# Fitting a minibinder to a Tat pathway signal protein

How can a small helical protein hold on to a surface that offers mostly hydrocarbon, sulfur and backbone? That was the problem at this site on a Tat pathway signal protein from a Gammaproteobacteria bacterium, where methionines and aromatic rings lay among loops, with an aspartate nearby. Nothing here was made or assayed, so every structure and outcome is a computed prediction.

The target sequence: MSSRRTFIKQSGVALSYILGGAHVLMTPAAAREREIALQVFSKTEVLTLEALADAIVPGAQKAGICHFLDHHLAQAAEDCLLMIKYMGLANQAYPDFYQTGIENARIHAFNQFGKSWAELNPADSAILLDEMANDRIATWKGAPASFFFFVLRSDAADLVYGTEEGFAKIGVPYAAHIAPKSSW

The starting binder: MKLKLKRKGKMDSEFFHQVFKQARENLGDDADALREALREEGLSEEDTEMLAKAFEWIIKVKKNR

The binder had 65 residues, so all higher numbers belong to the target. Each mutant was built on the best design so far, which we will call the parent.

## 1. Position 57

We began with phenylalanine in place of Trp57, a third-helix residue that touched the target's Leu89, Phe97, Gly142, Ala143, Pro144 and Phe147. With this substitution, the complex was predicted to be less stable. The binder shifted, and the smaller ring reached only Gly142, Ala143 and Pro144. Tryptophan's double ring was probably needed to span this hydrophobic patch.

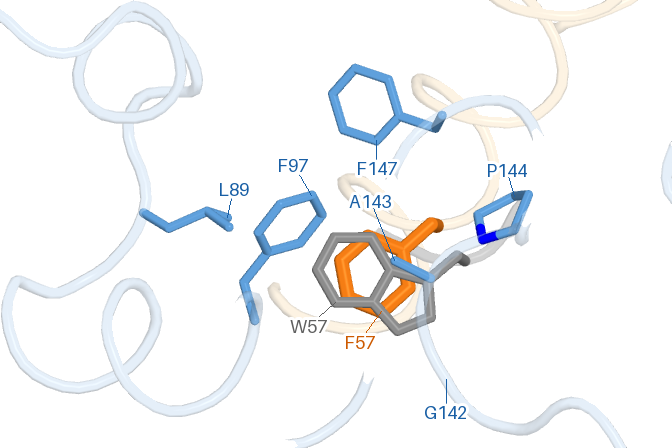
Phenylalanine (orange) in place of Trp57 (gray), with target residues in blue, including Leu89, Phe97 and Phe147. In every panel, a dashed line is a polar contact in that particular model; the text follows the consensus of the predictions, so the two can differ.

## 2. Positions 62 and 65

The binder was altered by leucine in place of Lys62 and glutamine in place of Arg65. The lysine had touched the target's Leu89 and hydrogen-bonded to the Gly88 backbone, while the terminal arginine had no lasting partner. The predicted grip tightened, and this mutant became the parent.

In a shifted arrangement, Leu62 kept the Leu89 contact without the hydrogen bond, and Gln65 bonded to the backbone of Ala90. Either the nonpolar pairing or the new bond could have helped.

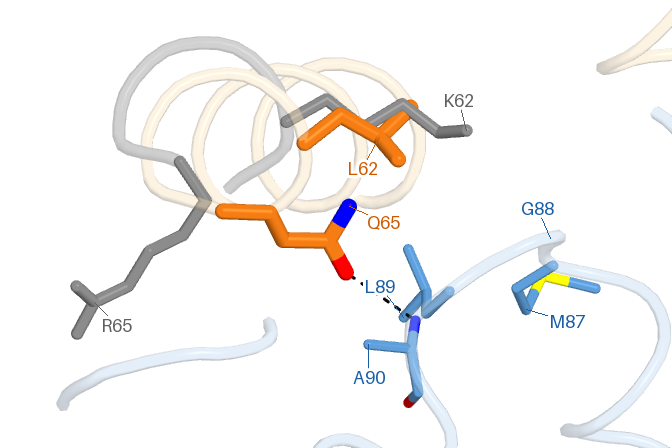
Leucine in place of Lys62 and glutamine in place of Arg65, with target residues Met87 to Ala90.

## 3. Position 13

Next came arginine in place of Ser13, which lay in the first helix against the target's Met83 and Tyr86. Judged against the parent, it conferred essentially no change in predicted binding and was set aside. The binder moved, and arginine kept both contacts while adding a hydrogen bond to the Leu81 backbone. The cost of ordering a long side chain may have offset that bond.

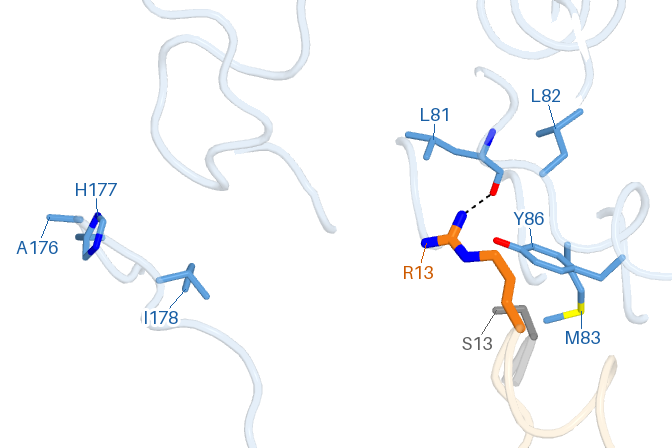
Arginine in place of Ser13, with target residues including Leu81, Met83 and Tyr86.

## 4. Positions 24, 61 and 62

This mutant had phenylalanine in place of Arg24, glutamate in place of Val61 and tyrosine in place of Leu62. Arg24 had no regular partner, and the other two touched the target's Leu89. When these substitutions were introduced, modelled binding weakened, so the parent stayed.

The binder shifted, with Phe24 grazing Met87 and both Glu61 and Tyr62 meeting Leu89. A carboxylate against leucine was a plausible liability, though it was not tested alone.

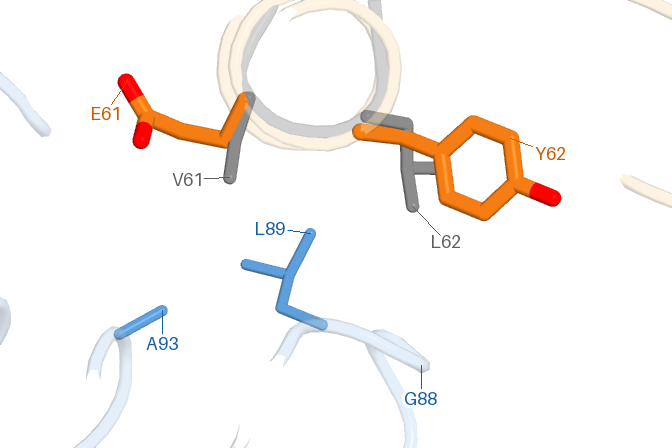
Glutamate in place of Val61 and tyrosine in place of Leu62, with target residues Gly88, Leu89 and Ala93.

## 5. Position 16

Back in the first helix, we had leucine in place of Phe16, whose ring touched the target's Met83, Met87, Phe147 and Phe150. Given this substitution, the complex was expected to be more stable, and the mutant became the parent. Leucine lost Phe147 but kept the other three. Perhaps the ring had been crowded, and a smaller hydrophobic group settled in more easily.

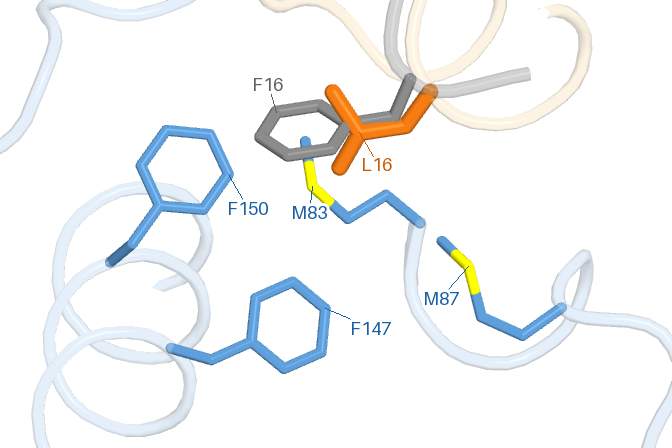
Leucine in place of Phe16, with target residues Met83, Met87, Phe147 and Phe150.

## 6. Positions 8 and 62

Here the binder received isoleucine in place of Lys8, a loop residue without target partners, and tyrosine in place of Leu62, which touched Leu89. Its computed grip loosened, and both were dropped.

Ile8 found no partner, while Tyr62 exchanged the Leu89 contact for a hydrogen bond to the Gly88 backbone. Both mutants containing Tyr62 had now fared worse, suggesting that leucine fitted better, although each carried other changes.

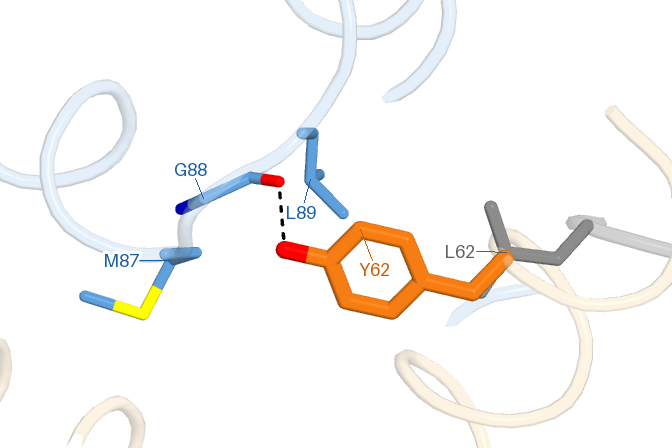
Tyrosine in place of Leu62, with target residues Met87, Gly88 and Leu89.

## 7. Position 12

Consider isoleucine in place of Asp12, a loop residue that only brushed the target's Met83. Relative to the parent, it conferred diminished predicted binding and was not kept. Isoleucine reached Met83, Phe167 and Tyr174, but the binder moved and its Met11 lost touch with Phe150. The new contacts apparently did not make up for that disturbance.

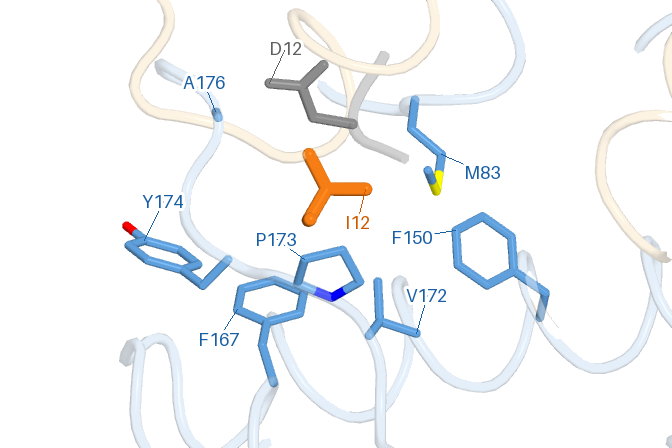
Isoleucine in place of Asp12, with target residues including Met83, Phe150, Phe167 and Tyr174.

## 8. Positions 20 and 61

This pair was leucine in place of Phe20, which rested on the target's Met87, and isoleucine in place of Val61, which rested on Leu89. When they entered the parent, predicted binding weakened, and neither was retained.

Both kept their partners. Leu16 even regained Phe147, and Arg24 bonded to the Met87 backbone. The contacts therefore did not explain the loss.

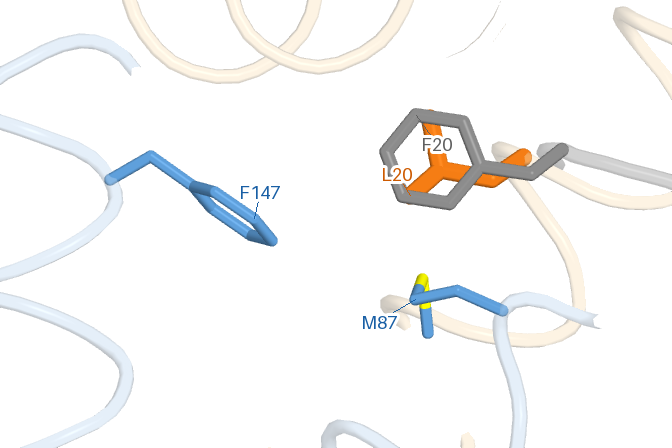
Leucine in place of Phe20, with target residues Met87 and Phe147.

## 9. Position 10

We then had methionine in place of Lys10, a loop residue with no persistent target contact. With it, the modelled complex was about as stable as before, and the parent stood. Methionine found no partner either, which probably explained the indifference. Elsewhere, the bond from Gln65 to the Ala90 backbone, which had lapsed, reappeared.

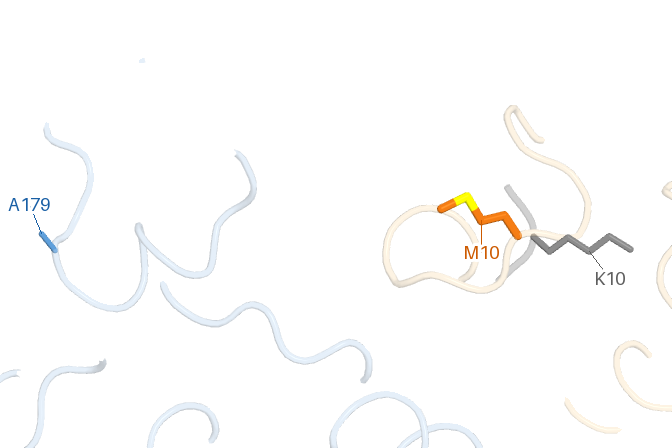
Methionine in place of Lys10, with target residue Ala179.

## 10. Positions 12, 17 and 53

The binder was altered by lysine in place of Asp12, tyrosine in place of His17 and glutamate in place of Lys53. Asp12 had grazed the target's Met83 and His17 its Tyr86, while Lys53 touched Pro144 and formed a salt bridge with Asp135. The predicted grip loosened greatly, and the mutant was discarded.

In the shifted complex, Lys12 had no partner and Tyr17 lay against Tyr86. Glu53 kept Pro144 but put a negative charge beside Asp135. Turning attraction into repulsion was the likeliest cause, though three things changed together.

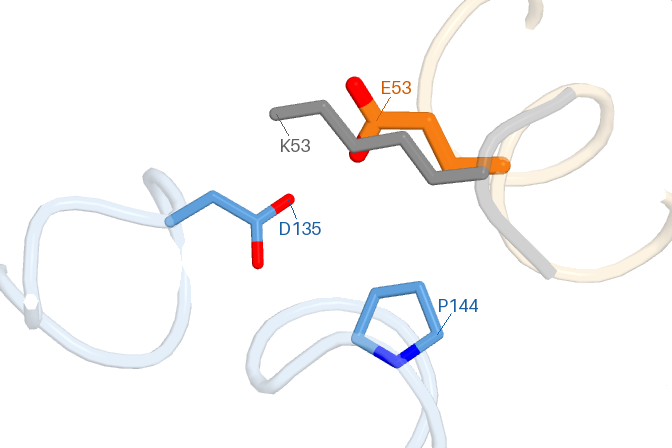
Glutamate in place of Lys53, with target residues Asp135 and Pro144.

## 11. Positions 7, 10 and 60

This mutant combined phenylalanine in place of Arg7, methionine in place of Lys10 and glutamate in place of Lys60. None of the old residues consistently touched the target. Against the parent, the set conferred improved predicted binding, and all three were carried forward.

The new residues made no lasting contacts either. However, Arg24 now bonded to the backbones of Met87 and Gly88, while Ser13 lost Met83. The effect was presumably indirect, perhaps through reduced positive charge. Since Met10 alone had been neutral, it was unlikely to be the sole cause.

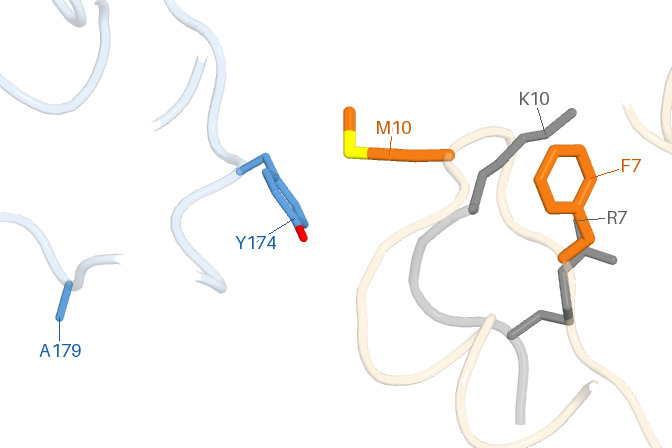
Phenylalanine in place of Arg7 and methionine in place of Lys10, with target residues Tyr174 and Ala179.

## 12. Position 17

Now take phenylalanine in place of His17, which by then touched the target's Tyr86 and hydrogen-bonded to its backbone. When it was introduced, computed binding was essentially unchanged, so histidine stayed. The ring kept Tyr86 and reached Pro180, Ser182, Ser183 and Trp184, but could not form the bond. Gain and loss may have cancelled.

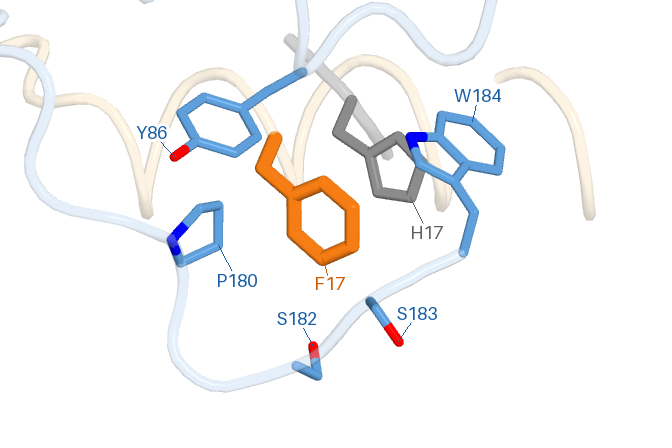
Phenylalanine in place of His17, with target residues Tyr86, Pro180, Ser182, Ser183 and Trp184.

## 13. Positions 12, 24 and 54

Here we had methionine in place of Asp12, asparagine in place of Arg24 and methionine in place of Ala54. Asp12 had skimmed the target's Met83, Arg24 had bonded to the Met87 and Gly88 backbones, and Ala54 had touched Phe147. With all three, the complex was predicted to be far less stable, and the parent remained.

The binder adopted a different orientation. Met12 reached Met83, Phe150, Phe167 and Val172, Met54 met Phe97 and Phe147, and Asn24 lost both bonds. Added bulk, arginine's lost reach, or both could have been responsible.

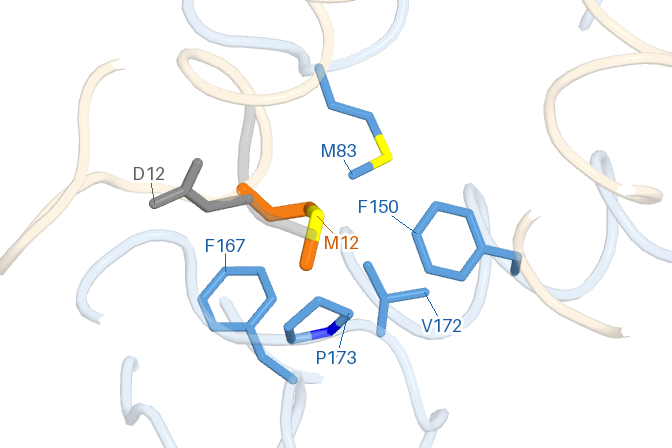
Methionine in place of Asp12, with the old binder overlaid on the new pose and target residues including Met83, Phe150, Phe167 and Val172.

## 14. Positions 13 and 20

The binder took glutamine in place of Ser13, which touched the target's Tyr86, and leucine in place of Phe20, which now touched Met87 and Phe147. Its expected grip loosened, and neither was kept.

As the binder shifted, Gln13 traded Tyr86 for Met83, and Leu20 held only Met87. Arg24 lost its Gly88 bond, while Gln65 regained its bond to Ala90. Both mutants with Leu20 had fared worse, hinting that the ring mattered, though neither isolated it.

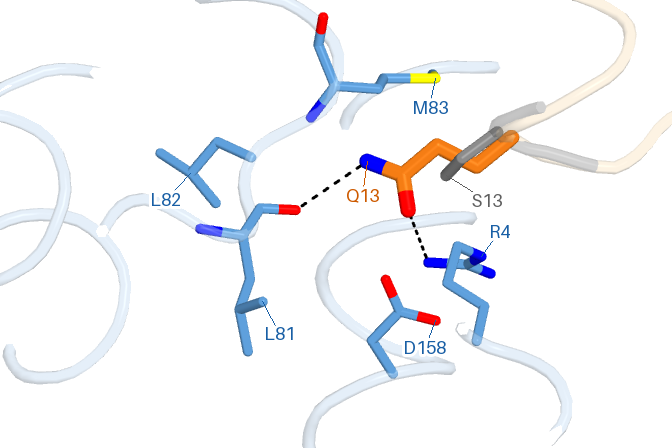
Glutamine in place of Ser13, with the old binder overlaid on the new pose and target residues including Leu81, Leu82 and Met83.

## 15. Position 16

This mutant had isoleucine in place of Leu16, which at this stage touched the target's Met83 and Phe150. Judged against the parent, it conferred no appreciable change in predicted binding, and leucine stayed. Isoleucine added Met87, but the backbone bonds from His17 to Tyr86 and from Arg24 to Met87 disappeared. Either medium-sized aliphatic side chain seemed to fit.

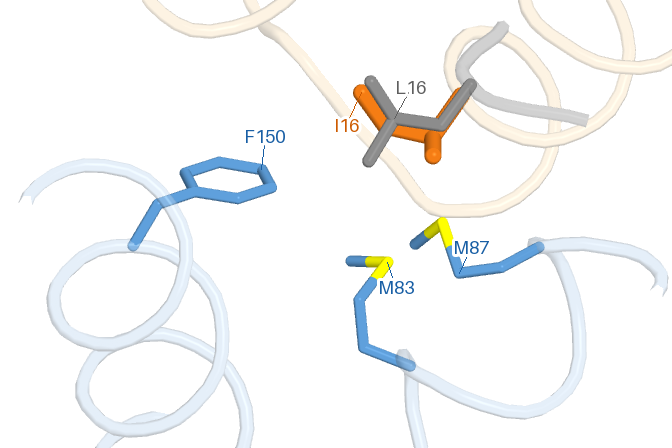
Isoleucine in place of Leu16, with target residues Met83, Met87 and Phe150.

## The resulting design

The best design was mutant 11, which differed from the start by Phe7, Met10, Leu16, Glu60, Leu62 and Gln65. It was predicted to bind far better than the starting binder, and its interface was modelled with confidence.

Its sequence: MKLKLKFKGMMDSEFLHQVFKQARENLGDDADALREALREEGLSEEDTEMLAKAFEWIIEVLKNQ

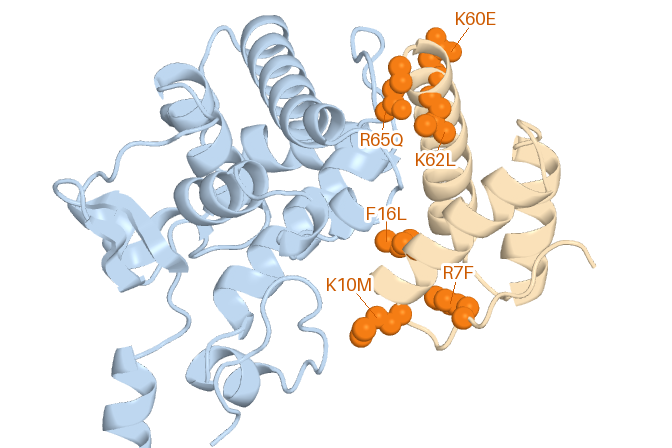
The final complex, with the target pale blue, the binder pale orange and side chains that differ from the start as orange spheres.

## What this target wanted

The predictions favored hydrophobic side chains of the appropriate size. On the binder's third helix, that meant tryptophan at 57, reaching from the target's Leu89 and Phe97 to Pro144, with Val61 and Leu62 against Leu89. On the first helix, it meant leucine or isoleucine at 16, facing Met83 and Phe150, and probably phenylalanine at 20, facing Met87 and Phe147. Met11, Met50, Ala54 and Ile58 completed the nonpolar surface, though none was varied alone.

Among polar groups, the favored design kept Lys53 opposite the target's Asp135 and Arg24 within reach of the Met87 and Gly88 backbones. Positions 13 and 17 tolerated arginine and phenylalanine, respectively, without gain.

The predictions argued against a smaller ring at 57 and against replacing Asp12 with a large hydrophobic residue. More tentatively, because these came in combinations, they disfavored negative charge at 53 or 61, tyrosine at 62 and bulk at 54. Extra contacts alone were a poor guide to predicted binding, especially when the binder moved to make them.